A nanobody against the bacterial UPF0102 protein Flexsi_2194

The surface our nanobody covers on Flexsi_2194, a bacterial protein of the UPF0102 family, runs from a set of beta strands across to a helix and the loop that follows it. Aliphatic and aromatic side chains lie there among glutamates and arginines.

Here is the target: MFTQKRGKEGEKKAEQFLRKKGYQIIARNYRTPVGEIDIIAEKNGELVFIEVKKRSSSKFGIGAEAVTAQKQNKIIRSAQLYMKRFCEGETNCRFDVISIDAKNIRHIENAFTA

And here is the starting nanobody: QVQLVESGGALVQPGGSLRLSCAASGFTAFLVVTRWYRQAPGKEREWVAYINLINGDTSYEDSVKGRFTISRDDARNTVYLQMNSLKPEDTAVYYCAKGYPYSDDESSLSWGQGTQVTVSS

Modelled complex:
Amino acid sequence: MFTQKRGKEGEKKAEQFLRKKGYQIIARNYRTPVGEIDIIAEKNGELVFIEVKKRSSSKFGIGAEAVTAQKQNKIIRSAQLYMKRFCEGETNCRFDVISIDAKNIRHIENAFTA
Amino acid sequence: QVQLVESGGALVQPGGSLRLSCAASGFTAFLVVTRWYRQAPGKEREWVAYINLINGDTSYEDSVKGRFTISRDDARNTVYLQMNSLKPEDTAVYYCAKGYPYSDDESSLSWGQGTQVTVSS
């Protein structure tokens, strides 16, 4: 229970942060047979697929915010399913990471590519 | 640019039925909510029904619950409003609108042109 509550609270913080930066939230916890996407958002006509990472430390670094290749593949495959279902034509997209700890929210745009 | 075209409005007798359609074309990848609104002469526009195309959630204004049903055909990019047991007070121009699922801002909605429903003996 507390673990799920903390996870949902982190995602709520990420969502609020994105709204302040002008993003529109499209979906939360979008599940597919091949994986899950924490947040799907839109800004300026671009679809943004977002992984929210919760850190126990405020230390920074590329390695601390990295998404594993296996997790990246699941997110990419899930995004492809979303686009097949909802996109009629070519739609620009990107994959971001939001890293959250007690002190900071970090938004890494284009954190990985397909 | 999203383009929305409503159709199906007509003159019907009380107790009759109509099905309205909201066909969308263009970029709809972000606008995954469809809402129906109506505006009677001399009245403010009011919300009627809602569907979230991602999770299938629906909701209805109280006066239409049990009489109106919202549904969709994803292959045709079309949302429907089935209206049964129509009453004279259902007379209005009906509008569909598409928008974001977690926004209360009506200014962010993309609107159709409307279709006239008239319920009269």
């Amino acid at each position: 229970m507390f673990t799920q509550k903390r996870g949902k609270e982190g995602e709520k913080k990420a969502e609020q942060f994105l709204r302040k930066k002008g993003y529109q939230i499209i979906a939360r916890n979008y599940r597919t047979p091949v994986g899950e996407i924490d947040i799907i958002a839109e800004k300026n006509g671009e679809l943004v697929f977002i992984e929210v990472k919760k850190r126990s430390s405020s230390k920074f670094g590329i390695g601390a915010e990295a998404v594993t290749a296996q997790k990246q593949n699941k997110i990419i495959r899930s995004a492809q399913l979303y686009m097949k279902r909802f996109c009629e034509g070519e739609t620009n997209c990107r994959f971001d990471v939001i890293s959250i700890d007690a002190k900071n929210i970090r938004h890494i745009e284009n954190a990985f590519t397909a | 640019q999203v383009q929305l075209v409503e159709s199906g409005g007509a003159l019907v007798q009380p107790g009759g039925s109509l099905r309205l359609s909201c066909a969308a074309s263009g970029f709809t990848a972000f606008l995954v909510v469809t809402r129906w609104y109506r505006q009677a002469p001399g009245k403010e526009r009011e919300w009627v029904a809602y569907i979230n195309l991602i999770n299938g959630d629906t909701s209805y204004e109280d006066s239409v619950k049990g009489r109106f049903t919202i549904s969709r055909d994803d292959a045709r990019n079309t949302v429907y409003l089935q209206m049964n047991s129509l009453k004279p007070e259902d007379t209005a121009v009906y509008y569909c609108a598409k928008g974001y699922p977690y926004s209360d801002d009506e200014s962010s909605l993309s609107w159709g042109q409307g279709t006239q429903v008239t319920v009269s003996s």

The structures and binding effects we discuss, however plausible, are predictions rather than measurements. Residues are numbered sequentially along each chain, not by an antibody scheme.

At the outset, the binder's CDR1 lies across the target's strands and the end of the helix, CDR2 meets the target's Tyr30, Tyr82, Arg85 and Phe86, and CDR3 follows the target strand from Gln24 to Arg28. Each step mutates the best design so far, the parent, and is compared with it. Mutations are carried forward only when the design ranks better.

We begin with valine 32 to methionine in CDR1 and tyrosine 102 to tryptophan in CDR3. The design ranks far worse. In the parent, Val32 rests against the target's Ile26 and Phe86, and Tyr102 against its Ile25 and Arg28. The mutant cannot be placed reliably on the target. Both replacements are larger, so crowding is plausible, but we cannot say at which position.

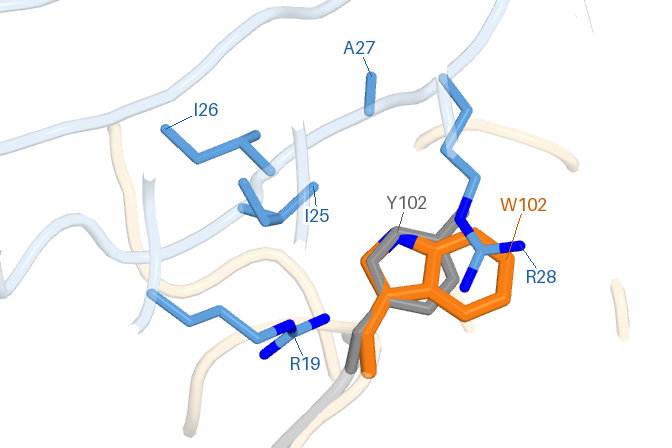
Tyrosine 102 to tryptophan beside the target's Ile25 and Arg28, with the old side chain gray, the new one orange and target residues blue. In every panel, a dashed line is a polar contact in that particular model; the text goes by what most predictions agree on, which may be fewer bonds.

The second step is isoleucine 54 to aspartate, in CDR2, and predicted affinity decreases sharply. Ile54 sits among the target's Ala27, Tyr30, Tyr82 and Phe86, whereas the aspartate variant finds no dependable binding position. Burying a carboxylate among aromatic rings probably costs more in lost hydration than it returns.

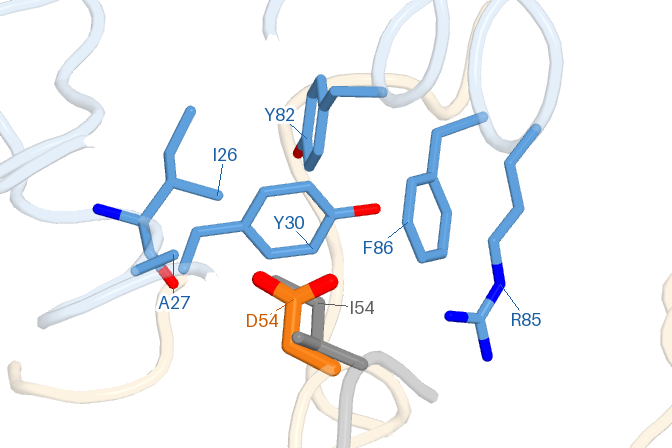
Isoleucine 54 to aspartate, among the target's Tyr30, Tyr82 and Phe86.

Next comes isoleucine 54 to glutamate, which also ranks far worse. Glutamate still reaches the target's Ala27, Tyr30 and Phe86 and makes a backbone hydrogen bond to Arg85, though it loses Tyr82. So a longer acid can occupy the site, but its charge appears unwelcome, even with an arginine nearby.

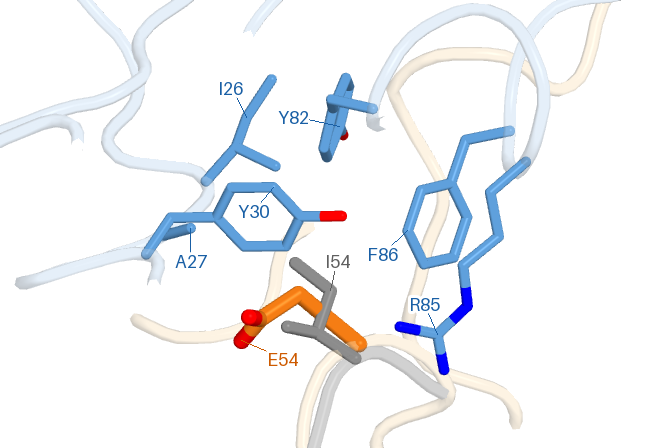
Isoleucine 54 to glutamate, with the target's Tyr30, Arg85 and Phe86.

Step four pairs phenylalanine 27 to methionine, in CDR1, with tyrosine 102 to phenylalanine. Predicted affinity is essentially unchanged, and the parent stays. Phe27 only grazes the target's Glu90 and Thr91, and methionine makes no lasting contact. Phe102 keeps the packing on target Ile25 and Arg28, while the binder's Phe30 picks up target Ile26. This suggests that the hydroxyl of Tyr102 is dispensable.

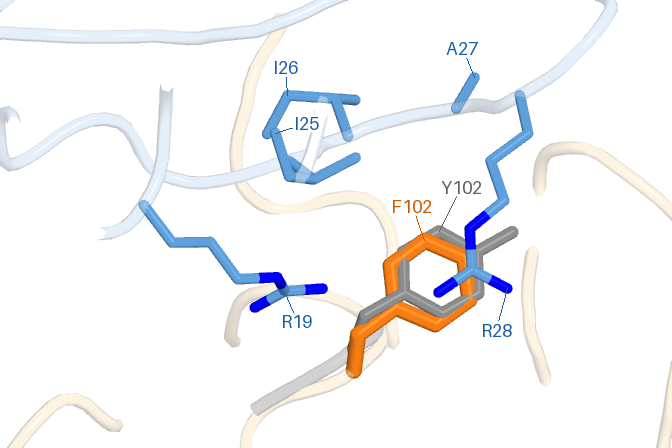
Tyrosine 102 to phenylalanine, against the target's Ile25 and Arg28.

Now take tyrosine 100 to alanine with tyrosine 102 to leucine, both in CDR3. The pair ranks far worse. In the parent, Tyr100 lies on the target's Gln24 and Ile26 and hydrogen bonds to its Glu42. With both rings gone, no credible complex emerges. Losing so much flat surface along the strand is a likely cause, although the two mutations cannot be separated.

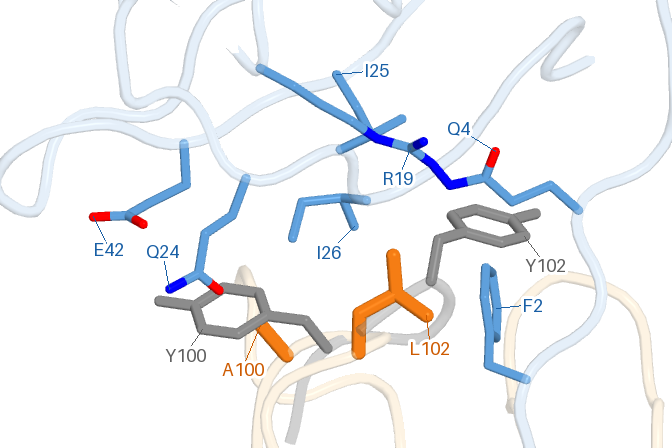
Tyrosine 100 to alanine and tyrosine 102 to leucine, near the target's Gln24, Ile25, Ile26 and Glu42.

With phenylalanine 30 to histidine in CDR1 and leucine 53 to aspartate in CDR2, predicted affinity decreases. Phe30 touches the target's Glu42, Gly45, Leu47 and Thr91; the smaller, more polar histidine reaches just Ile26 and Glu42. Binder position 53 keeps its backbone hydrogen bond to target Arg85. Nearby, the binder's Phe27 gains target Gly45 and Thr91, its Ala29 trades target Cys87 for Phe86, and its Ile54 loses target Ala27. Poorer filling at position 30 may be responsible, but the aspartate could contribute.

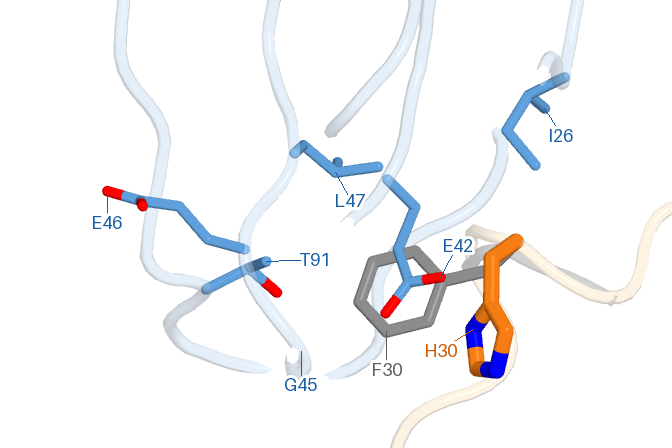
Phenylalanine 30 to histidine, with the target's Ile26, Glu42, Gly45 and Leu47.

Step seven is isoleucine 54 to valine. It ranks better and becomes the parent. Valine keeps the target's Tyr30 and Phe86 while giving up Ala27 and Tyr82, so the contacts alone do not explain the gain. Perhaps a side chain that is still branched and nonpolar, but one carbon smaller, settles more easily between the rings.

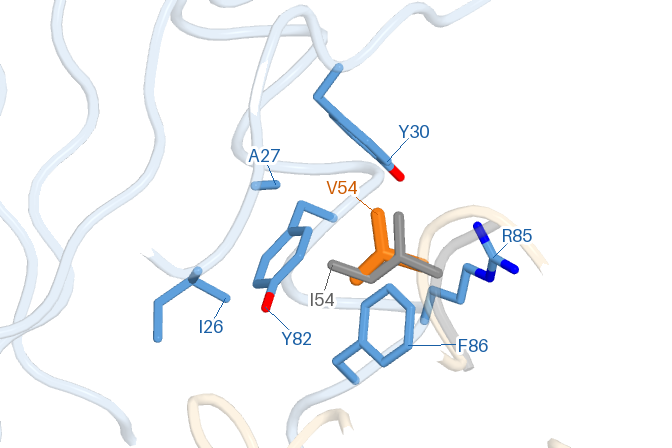
Isoleucine 54 to valine, beside the target's Ala27, Tyr30, Tyr82 and Phe86.

On this parent we see phenylalanine 30 to methionine, and the design ranks worse. The ring here contacts the target's Glu42, Gly45 and Leu47. Methionine keeps them all and adds Ile26 and Glu46. Touching more residues is evidently not enough; a flexible chain may pay more to be held still than a rigid ring does.

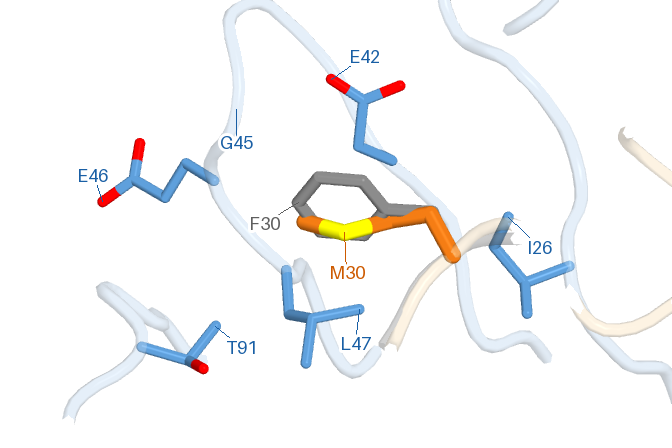
Phenylalanine 30 to methionine, among the target's Ile26, Glu42, Glu46 and Leu47.

Step nine combines alanine 29 to valine with phenylalanine 30 to isoleucine. Predicted affinity decreases greatly. Val29 retains the backbone hydrogen bond to target Tyr82 and the contact with Cys87, but leaves Leu47 and leans on Tyr82 and Phe86. Ile30 meets the target's Ile26 and Glu42, losing Gly45 and Leu47. Neither binder residue now covers Leu47, and the adjacent branched side chains may seat the loop poorly.

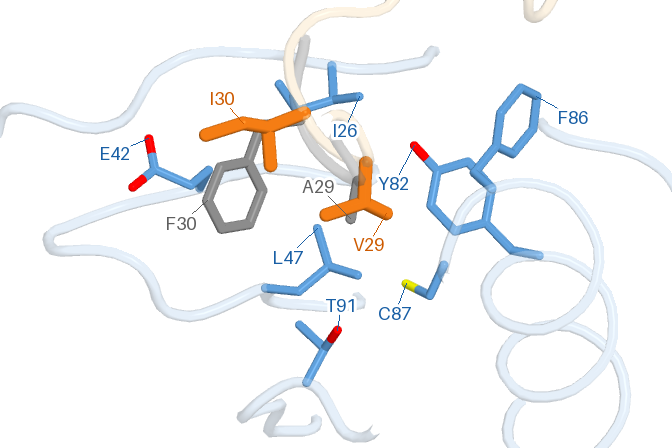
Alanine 29 to valine and phenylalanine 30 to isoleucine, with the target's Glu42, Leu47, Tyr82 and Phe86.

Then we have valine 54 to glutamine, which ranks far worse. Valine's packing on the target's Tyr30 and Phe86 gives way to a complex too uncertain to interpret. Glutamine is neutral, so the trouble with the earlier acids probably goes beyond charge: this site seems to prefer something compact and nonpolar.

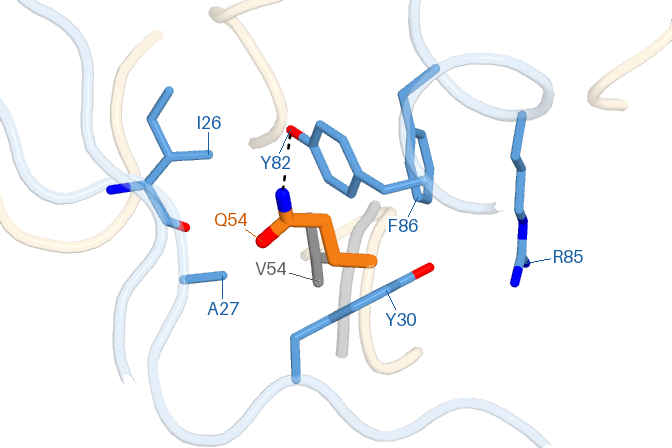
Valine 54 to glutamine, near the target's Tyr30 and Phe86.

Step eleven brings alanine 29 to leucine and phenylalanine 30 to serine. The result is a large decrease in predicted affinity. The parent's residues together cover the target's Glu42, Gly45, Leu47 and Cys87, while the mutant has no well-defined placement. Extra bulk at position 29 apparently cannot replace the ring next door, and may do harm itself.

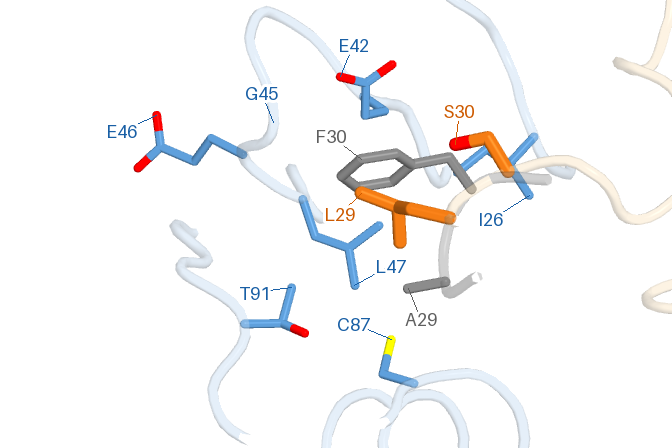
Alanine 29 to leucine and phenylalanine 30 to serine, beside the target's Glu42, Leu47 and Cys87.

Step twelve brings phenylalanine 27 to valine and alanine 29 to proline. Predicted affinity increases, and both mutations pass into the parent. Val27 rests on target Glu88, where phenylalanine had no stable partner. Pro29 keeps alanine's backbone hydrogen bond to target Tyr82 and its contacts with Leu47 and Cys87, and adds packing on Tyr82, Phe86 and Thr91. The binder's Val54 also gains target Tyr82, while its Val32 loses target Ile26. Proline may both fill this hydrophobic site and stiffen the loop, but the credit belongs to the pair.

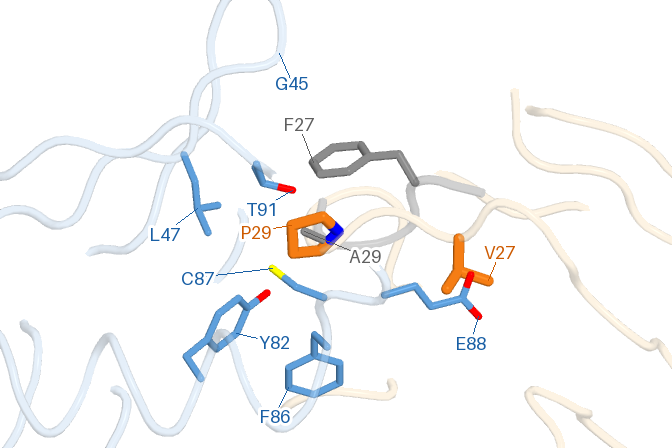
Phenylalanine 27 to valine and alanine 29 to proline, with the target's Leu47, Tyr82, Phe86 and Glu88.

From there, valine 27 to tyrosine ranks worse. Tyrosine still lies against target Glu88 and makes a backbone hydrogen bond to it. However, the binder's framework Asn77 loses its own hydrogen bond to Glu88, and Val54 slips off target Tyr82, although Val32 gains target Phe86. The mutation seems to shift contacts well beyond its own position.

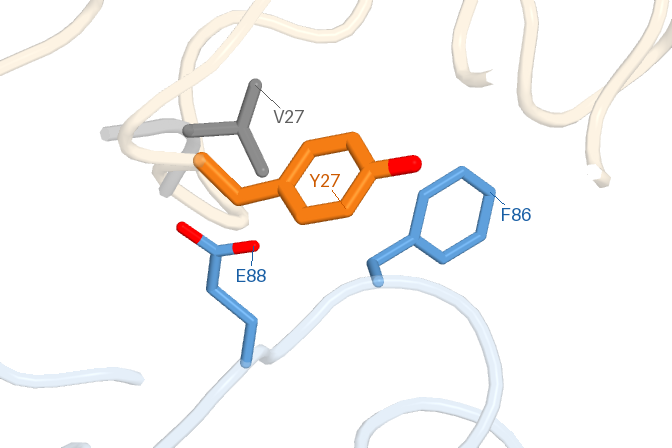
Valine 27 to tyrosine, near the target's Phe86 and Glu88.

In step fourteen the mutation is proline 101 to lysine, in CDR3, and predicted affinity decreases steeply. Pro101 sits on target Ile26; with lysine, no trustworthy arrangement is found. Proline probably supplies a nonpolar contact and also orients the tyrosines on either side, jobs that a flexible, charged residue would do poorly.

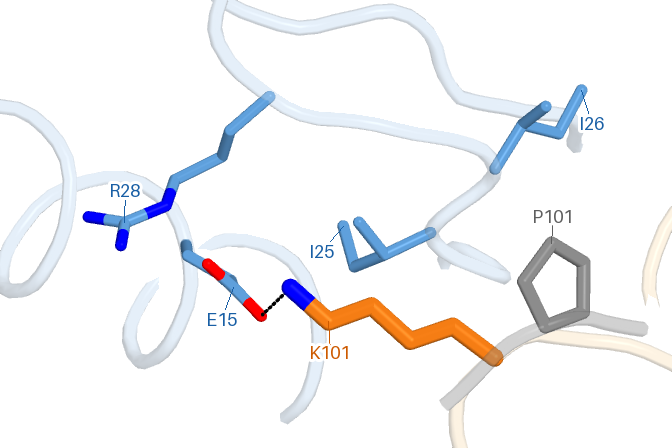
Proline 101 to lysine, beside the target's Ile26 and Arg28.

Next is phenylalanine 30 to arginine. This design ranks far worse. Arginine keeps the packing on target Ile26 and Glu42, forms a salt bridge with Glu42 and hydrogen bonds to the backbone of Gly45. The binder's Asp74 also gains a salt bridge to target Arg85, and Val32 regains target Ile26. Against that, the binder's Pro29, Val54 and Tyr100 lose the target's Thr91, Tyr82 and Ile26, respectively. Salt bridges must compete with water, and here they apparently fail to repay the disturbed packing.

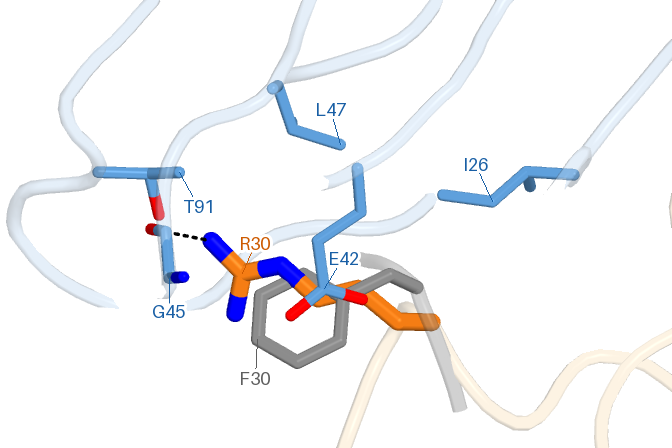
Phenylalanine 30 to arginine, with the target's Ile26, Glu42 and Gly45.

Step sixteen joins valine 33 to alanine, in CDR1, with serine 108 to leucine, in CDR3. The design ranks better and takes over as parent. Neither residue at position 33 has a persistent target contact, and Leu108 merely brushes target Gln24, where serine had no steady partner. Elsewhere, the binder's Val32 gains target Phe86 and its Tyr102 gains target Ile26. The benefit may be indirect, through how the loops settle, and cannot be assigned to either mutation alone.

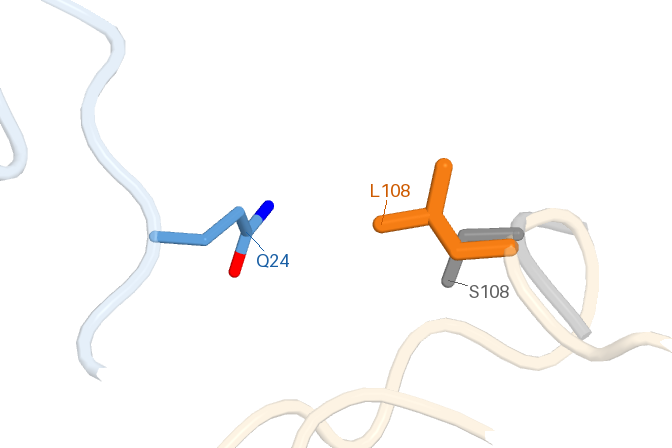
Serine 108 to leucine, near the target's Gln24.

With valine 27 to phenylalanine, predicted affinity holds about level, so valine stays. The ring packs against target Glu88, but the hydrogen bonds to that residue from the binder's position 27 backbone and from Asn77 disappear. Tyrosine also cost the Asn77 bond, in an earlier parent, so that loss alone is unlikely to explain its poorer showing.

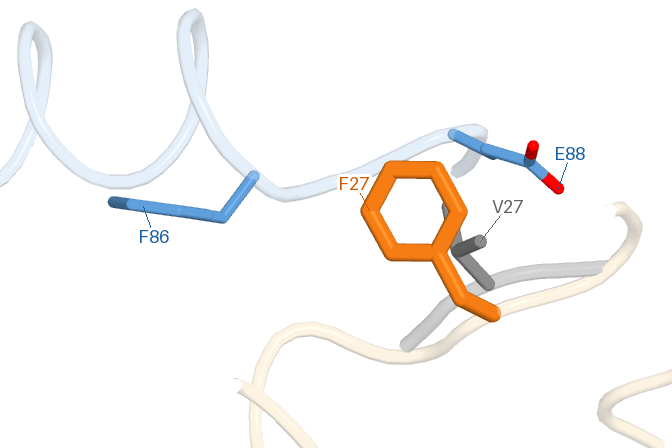
Valine 27 to phenylalanine, beside the target's Phe86 and Glu88.

Step nineteen is threonine 28 to isoleucine, in CDR1. It ranks about the same and is not kept. Both side chains only skim target Phe86, so the added hydrophobic surface presumably has little to bury itself against.

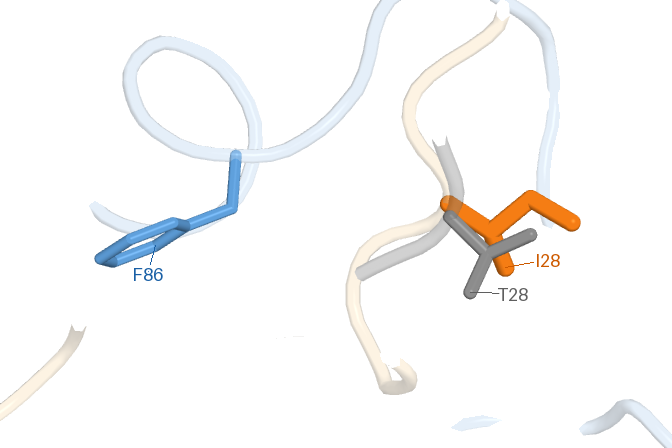
Threonine 28 to isoleucine, near the target's Phe86.

Now consider leucine 53 to methionine with tyrosine 102 to alanine. Predicted affinity decreases sharply. Met53 preserves the backbone hydrogen bond to target Arg85. But where Tyr102 covers the target's Ile25, Ile26 and Arg28, alanine scarcely reaches Arg19 and Ile25, and the binder's Tyr100 loses target Ile26 too. The missing ring is the likelier cause, though it is not tested alone.

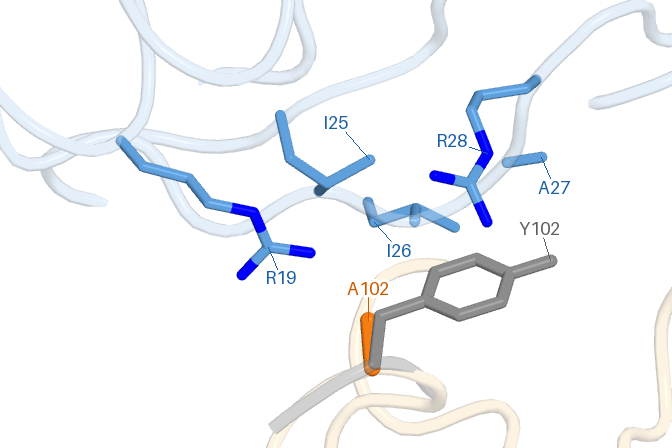
Tyrosine 102 to alanine, with the target's Arg19, Ile25, Ile26 and Arg28.

The best design overall is therefore the one from step sixteen. It carries phenylalanine 27 to valine, alanine 29 to proline, valine 33 to alanine, isoleucine 54 to valine and serine 108 to leucine. It ranks far better than the start, and its interface is predicted with confidence.

Its sequence is: QVQLVESGGALVQPGGSLRLSCAASGVTPFLVATRWYRQAPGKEREWVAYINLVNGDTSYEDSVKGRFTISRDDARNTVYLQMNSLKPEDTAVYYCAKGYPYSDDESLLSWGQGTQVTVSS

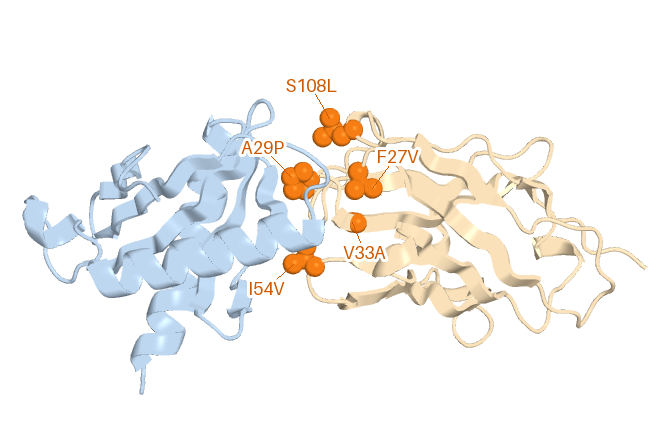
The whole final complex, with the target pale blue, the binder pale orange and the side chains that differ from the start as orange spheres.

So what does this target want? The predictions favor closely fitted hydrophobic packing from all three loops. In CDR1, they favor proline at 29 against the target's Leu47, Phe86, Cys87 and Thr91, phenylalanine at 30 against its Ile26, Glu42 and Gly45, and valine at 32 on its Phe86. In CDR2, they favor a small, branched, nonpolar residue at 54 among the target's Tyr30, Tyr82 and Phe86. In CDR3, they favor Tyr100, Pro101 and a tyrosine or phenylalanine at 102 around target Ile26. Backbone hydrogen bonds to the target's Tyr82, Arg85 and Glu88 accompany this packing, as do bonds from the binder's Tyr100 to target Glu42 and from its Asn77 to target Glu88.

There is some freedom at the binder's edge, where position 27 accepts valine or phenylalanine and 28 accepts threonine or isoleucine, while Ala33 and Leu108 are favored as a pair. The predictions argue against polar or charged residues at 54, tyrosine at 27, lysine at 101, stripping the rings from CDR3, and replacing Phe30, even in exchange for a salt bridge.